The target is a carrier domain-containing protein from Streptomyces: MHTKQLTDTIIAFWERATGEDGLTPEDNFFDLGGDSLTAATILALVQREYGLEAELSLIFDNPTVEEFVESLDEKLTTAPHQGADV

The starting design is a 68-residue minibinder: PSLLQQIGEINERALQNPSDDELYDLLDEVYELMANMSPEDEIPRFIASQLAKKIRRILAERKAARQQ

A model of the two together, with the target as the first chain:
């Protein structure tokens, strides 16, 4: 359920940033015409929602929705909160 | 917040179908951000310039639609 909620949220972010609708987990960032501005926008939305600051490479190296979600989920489960906060 | 984060947040607001006045305000924000960048900020400056170009294109398209 957590992965499905994350996927739905990320699809919404990608739709807002690219201007496309009806995206699926198999859609590819570059096939949608994504560029560095699109990537910056998606990452800004991720930062606002989850507090995770990520580099452009996160999306460029994981260019499908499902790849991006998988990598993002991994980072969120190893978030900076481990051992740093009560 | 990082320059990349600030640029992305401005673009997100530009994508929410704002008024022309709001688009001019966003464009001013982009130019102010670019004016305060260091010479080392080549990548953020390029991305910000793309954002400014996009906002100007939107305004130009809206002006053309009103005239035709």
């Amino acid at each position: 359920m957590h992965t499905k909620q994350l996927t739905d949220t990320i699809i919404a972010f990608w739709e807002r940033a690219t201007g496309e609708d009806g995206l699926t987990p198999e859609d590819n960032f570059f096939d949608l015409g994504g560029d560095s501005l699109t990537a910056a926008t998606i990452l800004a939305l991720v930062q606002r929602e989850y507090g995770l600051e990520a580099e452009l490479s996160l999306i460029f190296d994981n260019p499908t929705v499902e790849e991006f979600v998988e990598s993002l989920d991994e980072k969120l489960t190893t978030a900076p909160h481990q051992g740093a906060d009560v | 917040p990082s320059l990349l984060q600030q640029i992305g947040e401005i673009n997100e607001r530009a994508l929410q179908n704002p008024s022309d006045d709001e688009l001019y305000d966003l464009l001013d924000e982009v130019y102010e951000l670019m004016a305060n960048m260091s010479p080392e900020d080549e990548i953020p400056r390029f991305i910000a310039s793309q954002l400014a170009k996009k906002i100007r294109r939107i305004l130009a398209e809206r002006k053309a639609a009103r005239q035709q």

The site is mostly helical. On binder helix 1, Leu4 rests against target Leu56, Gln5 against target Gln47 and Leu15 against target Ala17. Binder Asn11 contacts target Leu37 and hydrogen-bonds to Thr41, while binder Glu12 forms a salt bridge with target Arg16 and lies against Thr41 and Leu45. From binder helix 3, Ile47 and Leu51 meet target Leu37, and Ile47 also reaches target Ser36.

All structures and binding outcomes here are computed predictions, not measurements. Each candidate is built on, and compared with, the best design so far, called the incumbent.

## Candidate 1: Q5T

Binder Gln5, which lies against target Gln47, becomes threonine. The predicted effect is large and positive, and this candidate becomes the incumbent. Thr5 keeps that contact, adds target Ala44 and hydrogen-bonds to target Glu53, as binder Ser2 now does too. Threonine probably suits the spot by offering both a methyl group for packing and a hydroxyl for the carboxylate.

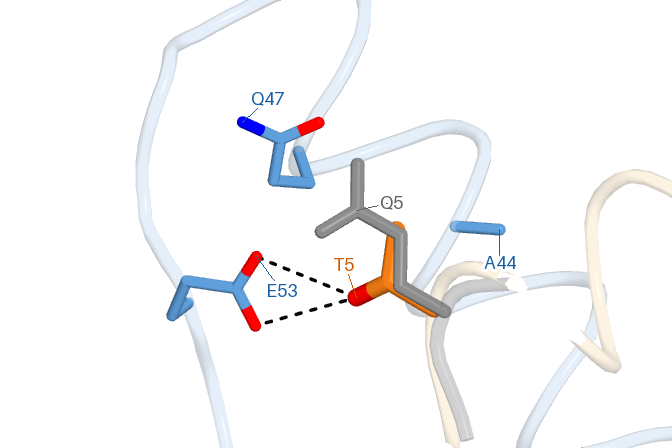
Q5T, with the old side chain in gray, the new one in orange, and target Ala44, Gln47 and Glu53 in blue. The close-ups each come from a single predicted structure, whose polar contacts are dashed; a bond that most other predictions lack is treated as absent in the text.

## Candidate 2: Y31M

Methionine replaces Tyr31, a residue on binder helix 2 with no consistent target contact. The mutation is predicted to stabilize the complex and is carried forward with Q5T. Met31 does not engage the target either, so the contacts leave the gain unexplained.

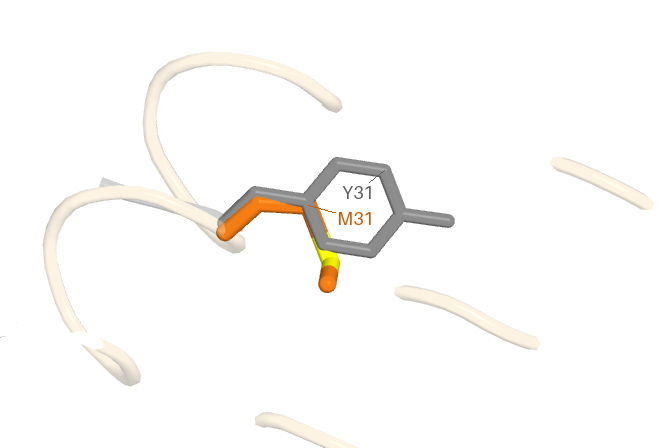
Y31M, with no target residue near enough to be drawn.

## Candidate 3: T5A and L51V

Binder Thr5, which contacts target Ala44, Gln47 and Glu53, becomes alanine, and binder Leu51, which rests on target Leu37, becomes valine. Together they are predicted to destabilize the complex greatly, and no reliable binding pose emerges. Losing the hydroxyl, shortening the hydrophobic side chain, or both could be responsible.

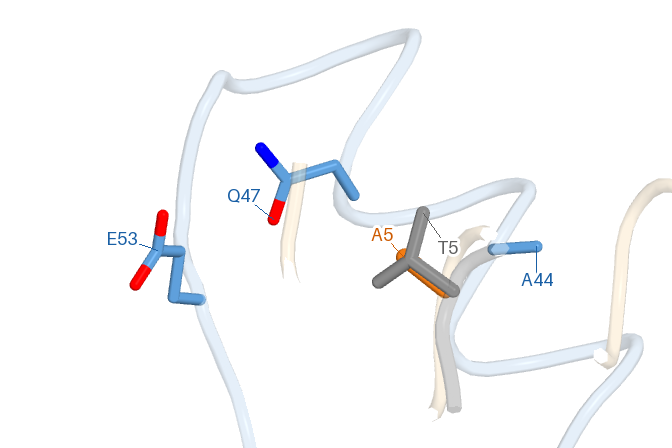
T5A beside target Ala44, Gln47 and Glu53.

## Candidate 4: I43P and I47A

On binder helix 3, proline replaces Ile43, which grazes target Leu56, and alanine replaces Ile47, which covers target Ser36 and Leu37. The predicted effect is strongly negative. Pro43 still grazes Leu56, but Ala47 retains only Ser36. Lost packing and strain from proline are both plausible causes, and this pair cannot separate them.

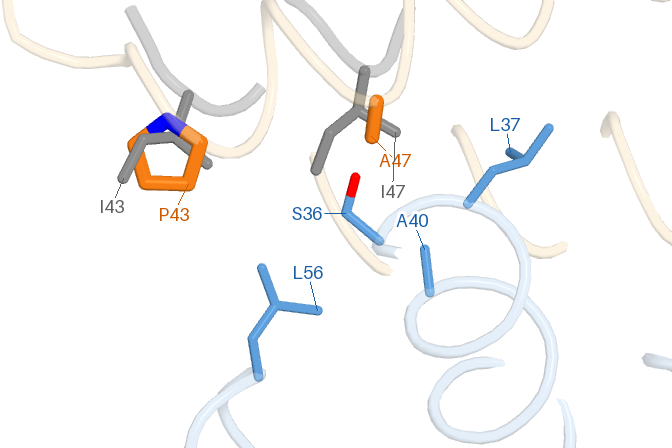
I47A and I43P with target Ser36, Leu37, Ala40 and Leu56.

## Candidate 5: L4E

Binder Leu4, which in the incumbent sits against target Ala40 and Leu56, becomes glutamate. The predicted effect is roughly neutral, so the incumbent stays. Glu4 loses Ala40 but keeps Leu56, suggesting that its methylene groups can supply some of leucine's packing.

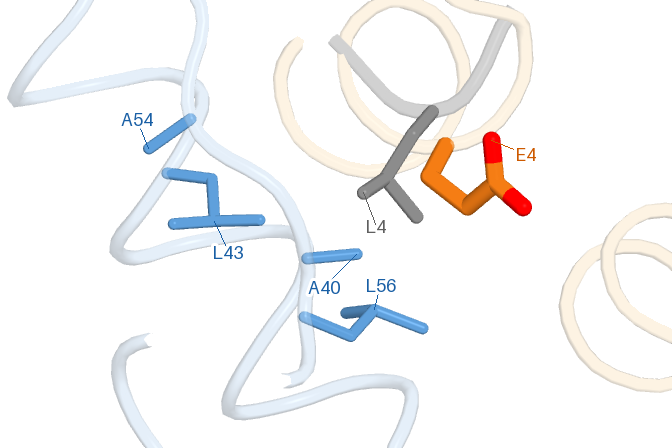
L4E among target Ala40, Leu43, Ala54 and Leu56.

## Candidate 6: I47V

This mutation trims one carbon from binder Ile47, where it meets target Ser36 and Leu37. It is predicted to destabilize the complex. Val47 touches both residues still, but the smaller side chain presumably fills the space against them less well.

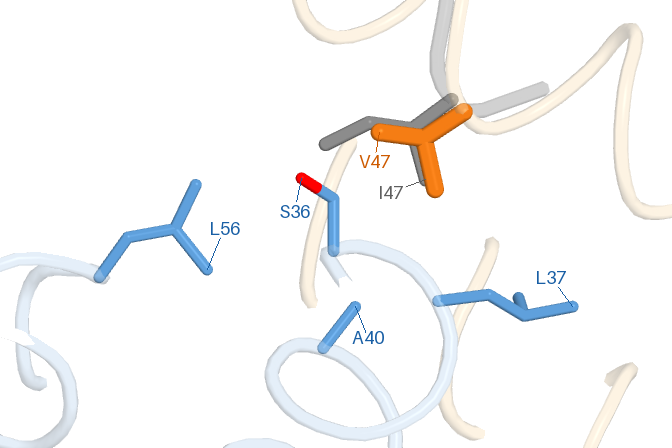
I47V with target Ser36, Leu37, Ala40 and Leu56.

## Candidate 7: E12R

In the incumbent, binder Glu12 forms salt bridges with target Arg16 and Arg48 and lies against Thr41 and Leu45. Changing it to arginine has a large negative predicted effect. The binder can no longer be placed with confidence, probably because a positive charge now faces two target arginines.

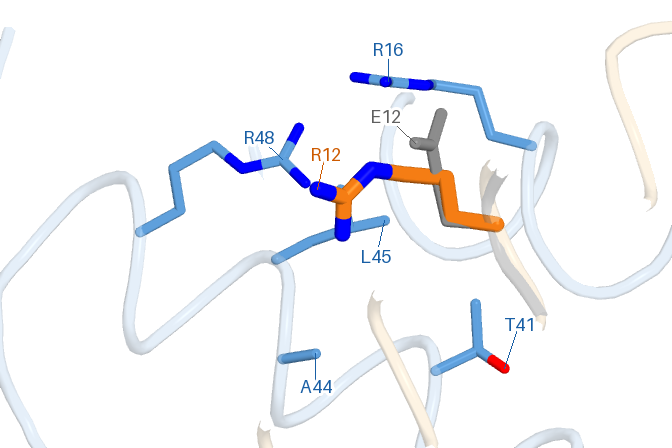
E12R laid onto the incumbent's pose, with target Arg16, Thr41, Ala44, Leu45 and Arg48.

## Candidate 8: G8S

Gly8, on binder helix 1, lightly contacts target Ala40, Thr41 and Ala44. Serine in its place is predicted to destabilize the complex severely. No dependable pose is found; the helices may approach too closely here to admit a side chain.

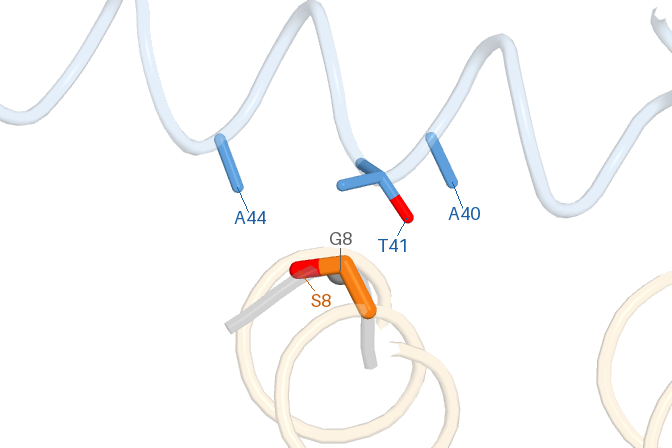
G8S opposite target Ala40, Thr41 and Ala44.

## Candidate 9: I7L

Ile7, on binder helix 1, just brushes target Leu37 and is exchanged for its isomer leucine. The predicted effect is negative. Leu7 has no persistent target contact, which suggests that side-chain shape matters even at this light touch.

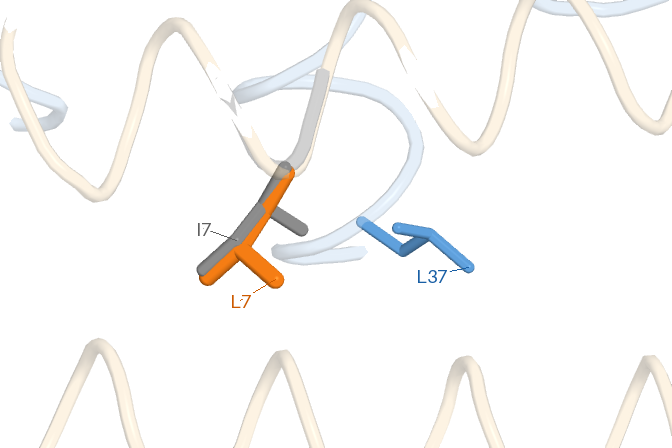
I7L near target Leu37.

## Candidate 10: S2Y

Tyrosine replaces Ser2, which hydrogen-bonds to target Glu53 from the binder's N-terminal loop. A strongly negative effect is predicted. Tyr2 leans on Glu53 without the hydrogen bond, and binder Thr5 loses both its own bond to Glu53 and its contact with target Gln47. The bulky ring seems to disrupt the whole polar cluster.

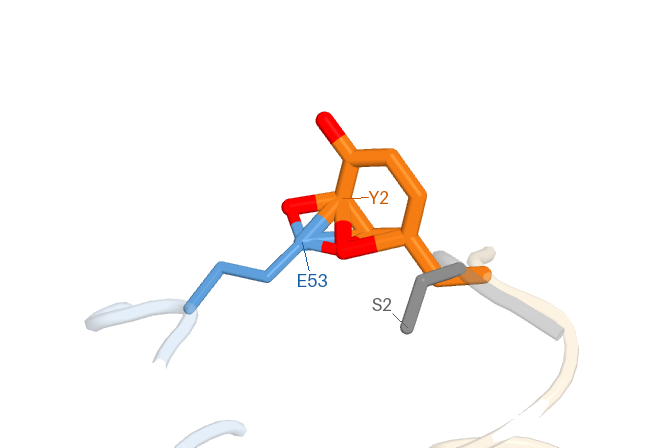
S2Y beside target Glu53.

## Candidate 11: L51W

Leu51, on binder helix 3 against target Leu37, becomes tryptophan. This is predicted to destabilize the complex greatly, and the binder's placement becomes uncertain. The indole is probably too large for the space that leucine occupies.

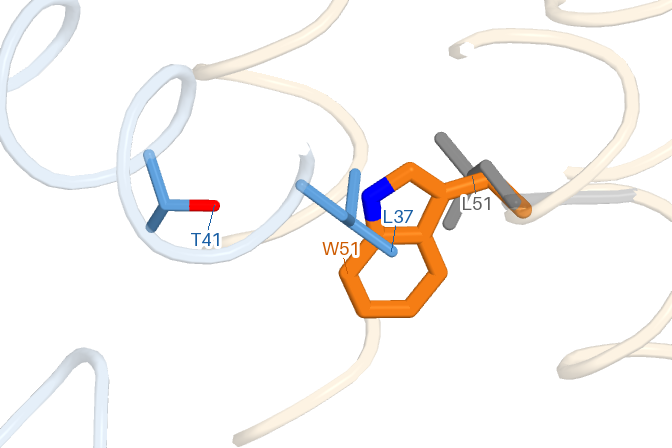
L51W laid onto the incumbent's pose, with target Leu37 and Thr41.

## Candidate 12: L15S

Serine replaces binder Leu15, which in the incumbent only skims target Arg16, Ala17 and Thr41. The predicted effect is large and negative. Ser15 makes no consistent target contact, though losing such light contacts hardly explains the size of the change. Leucine may also support helix 1 or shelter the nearby salt bridges.

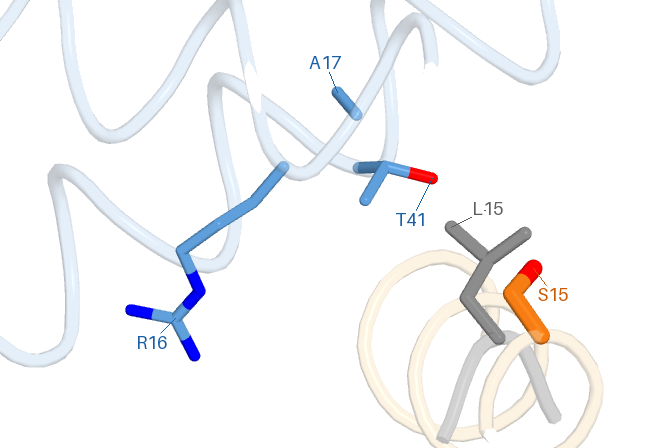
L15S with target Arg16, Ala17 and Thr41.

## Candidate 13: L4G

Glycine removes the side chain that binder Leu4 sets against target Ala40 and Leu56. The mutation is predicted to destabilize the complex sharply, leaving no trustworthy pose. Since glutamate is tolerated here, the likely need is for a side chain that reaches Leu56 or supports the helix, and glycine does neither.

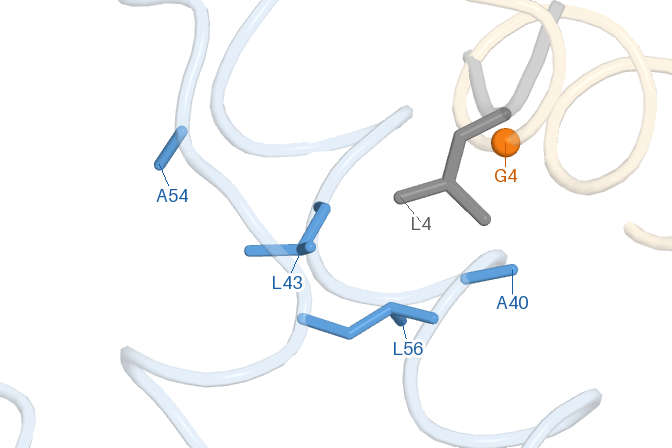
L4G among target Ala40, Leu43, Ala54 and Leu56.

## Candidate 14: T5E

Binder Thr5, which touches target Ala44 and Gln47 and hydrogen-bonds to Glu53, becomes glutamate. The predicted effect is strongly negative. Glu5 contacts all three, but brings its negative charge close to that of Glu53, and binder Ser2 loses its hydrogen bond there. Repulsion is the likely cause.

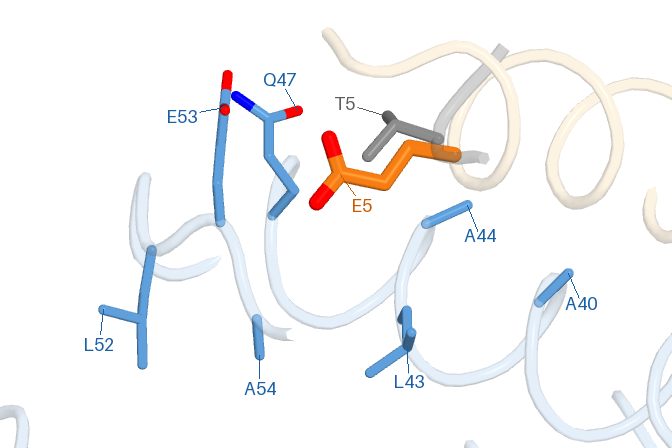
T5E with target Ala40, Leu43, Ala44, Gln47, Leu52, Glu53 and Ala54.

## Candidate 15: E12Q

Glutamine keeps the approximate shape of binder Glu12 but removes the charge that pairs with target Arg16 and Arg48. It is predicted to destabilize the complex greatly. Gln12 retains only target Leu45, losing the salt bridges and the contact with Thr41. Together with E12R, this points to a need for negative charge here.

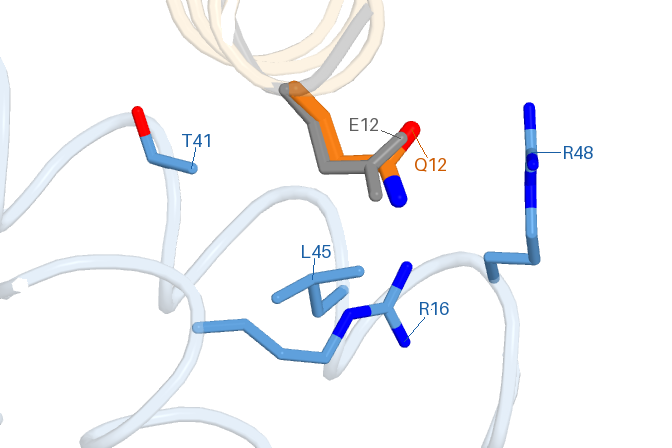
E12Q with target Arg16, Thr41, Leu45 and Arg48.

## Candidate 16: E9P

Binder Glu9, in glancing contact with target Ala44, Gln47 and Arg48, becomes proline. A large negative effect is predicted, with no well-defined pose. Proline lacks a backbone amide hydrogen and probably distorts helix 1, which carries much of the interface.

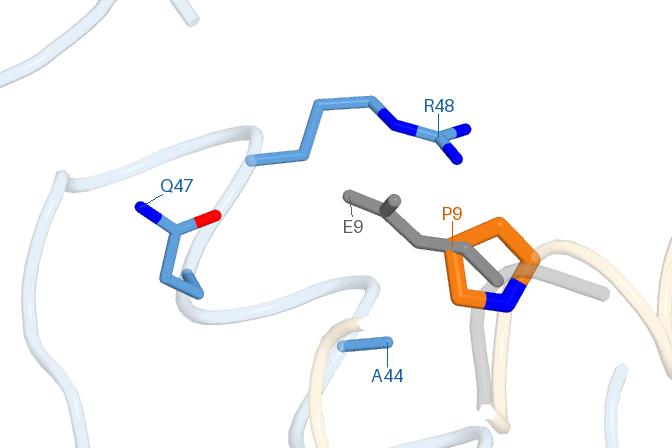
E9P near target Ala44, Gln47 and Arg48.

## Candidate 17: E12Q and I47V

Two earlier mutations are combined, at binder Glu12, the partner of target Arg16 and Arg48, and at binder Ile47, over target Ser36 and Leu37. The pair is predicted to destabilize the complex severely. Val47 keeps its contacts, while Gln12 holds only target Leu45. The single mutations suggest that E12Q accounts for more of the loss.

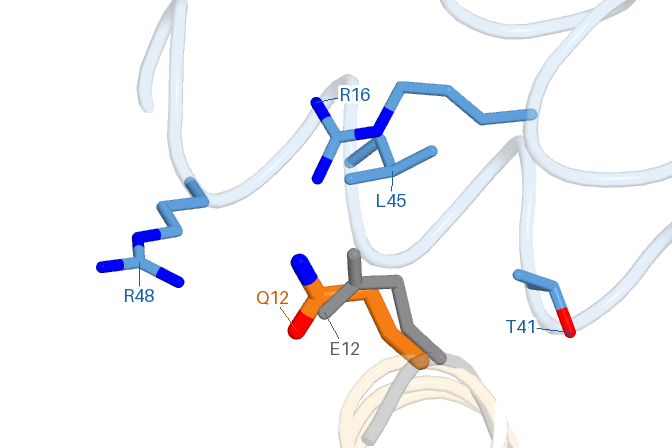
The E12Q mutation of this pair, with target Arg16, Thr41, Leu45 and Arg48.

## Candidate 18: G8A

Alanine adds a methyl group to binder Gly8, where it skims target Ala40, Thr41 and Ala44. The predicted effect is strongly negative, and the binder has no convincing placement. Alanine normally favors helices, so this result, like that for serine, suggests a lack of room.

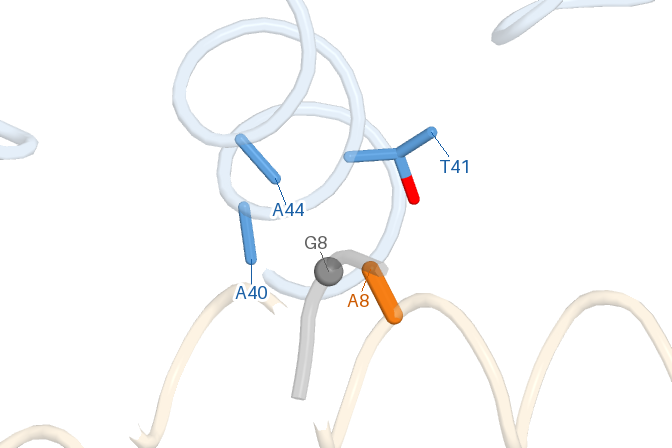
G8A opposite target Ala40, Thr41 and Ala44.

## Candidate 19: L4I and V30A

Isoleucine replaces binder Leu4, against target Ala40 and Leu56, and alanine replaces Val30, on binder helix 2 with no regular target contact. The predicted effect is positive, and both mutations are kept. Ile4 touches the same residues as leucine, and Ala30 stays off the interface. The contacts do not explain the gain, and neither mutation can be credited alone.

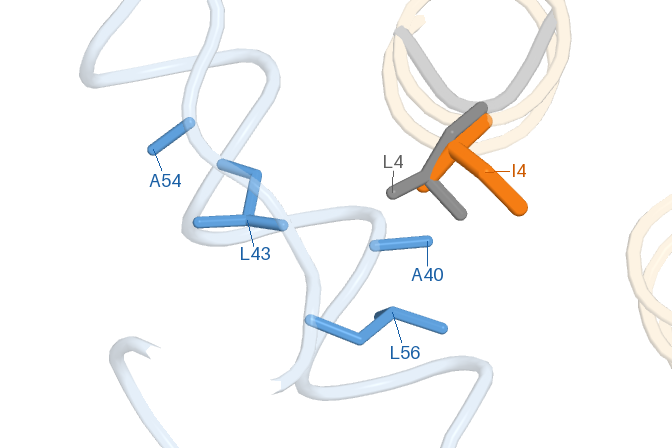
L4I among target Ala40, Leu43, Ala54 and Leu56.

## The final design

Candidate 19 is the best overall, carrying L4I, Q5T, V30A and Y31M. Its interface is modelled with confidence, and relative to the start its mutations are together predicted to stabilize the complex greatly.

Its sequence is: PSLITQIGEINERALQNPSDDELYDLLDEAMELMANMSPEDEIPRFIASQLAKKIRRILAERKAARQQ

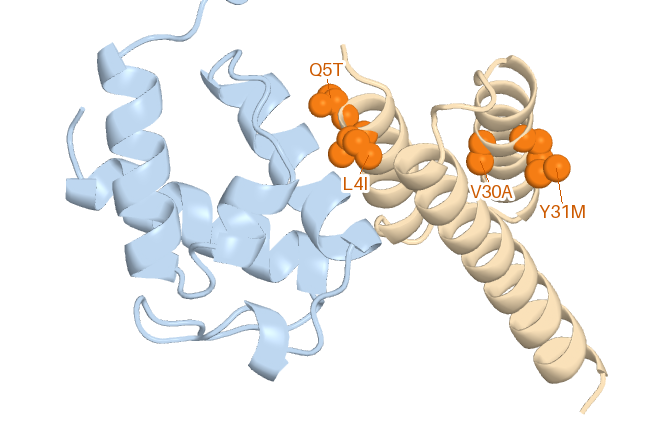
The whole final complex, with the target in pale blue, the binder in pale orange and the side chains that differ from the start as orange spheres.

## What this target wants

The predictions favor a binder whose first helix has two polar anchors. One is Ser2 and Thr5, whose small hydroxyl side chains hydrogen-bond to target Glu53. The other is a negative charge at binder position 12, paired with target Arg16 and Arg48. Between them, glycine is preferred at position 8. Binder Asn11 keeps its contacts with target Leu37 and Thr41, though no candidate tests it.

Aliphatic side chains supply the favored packing: binder Ile47 and Leu51 around target Leu37, and isoleucine or leucine at binder position 4 against target Ala40 and Leu56, where glutamate is also tolerated. Binder Ile7 and Leu15 are preferred to the replacements tried, despite their light contacts.

In the binder, the predictions disfavor a neutral or positive residue at 12, an acid at 5, large aromatic rings at 2 or 51, even a small side chain at 8, smaller residues at 15 or 47, glycine at 4 and proline within helix 1.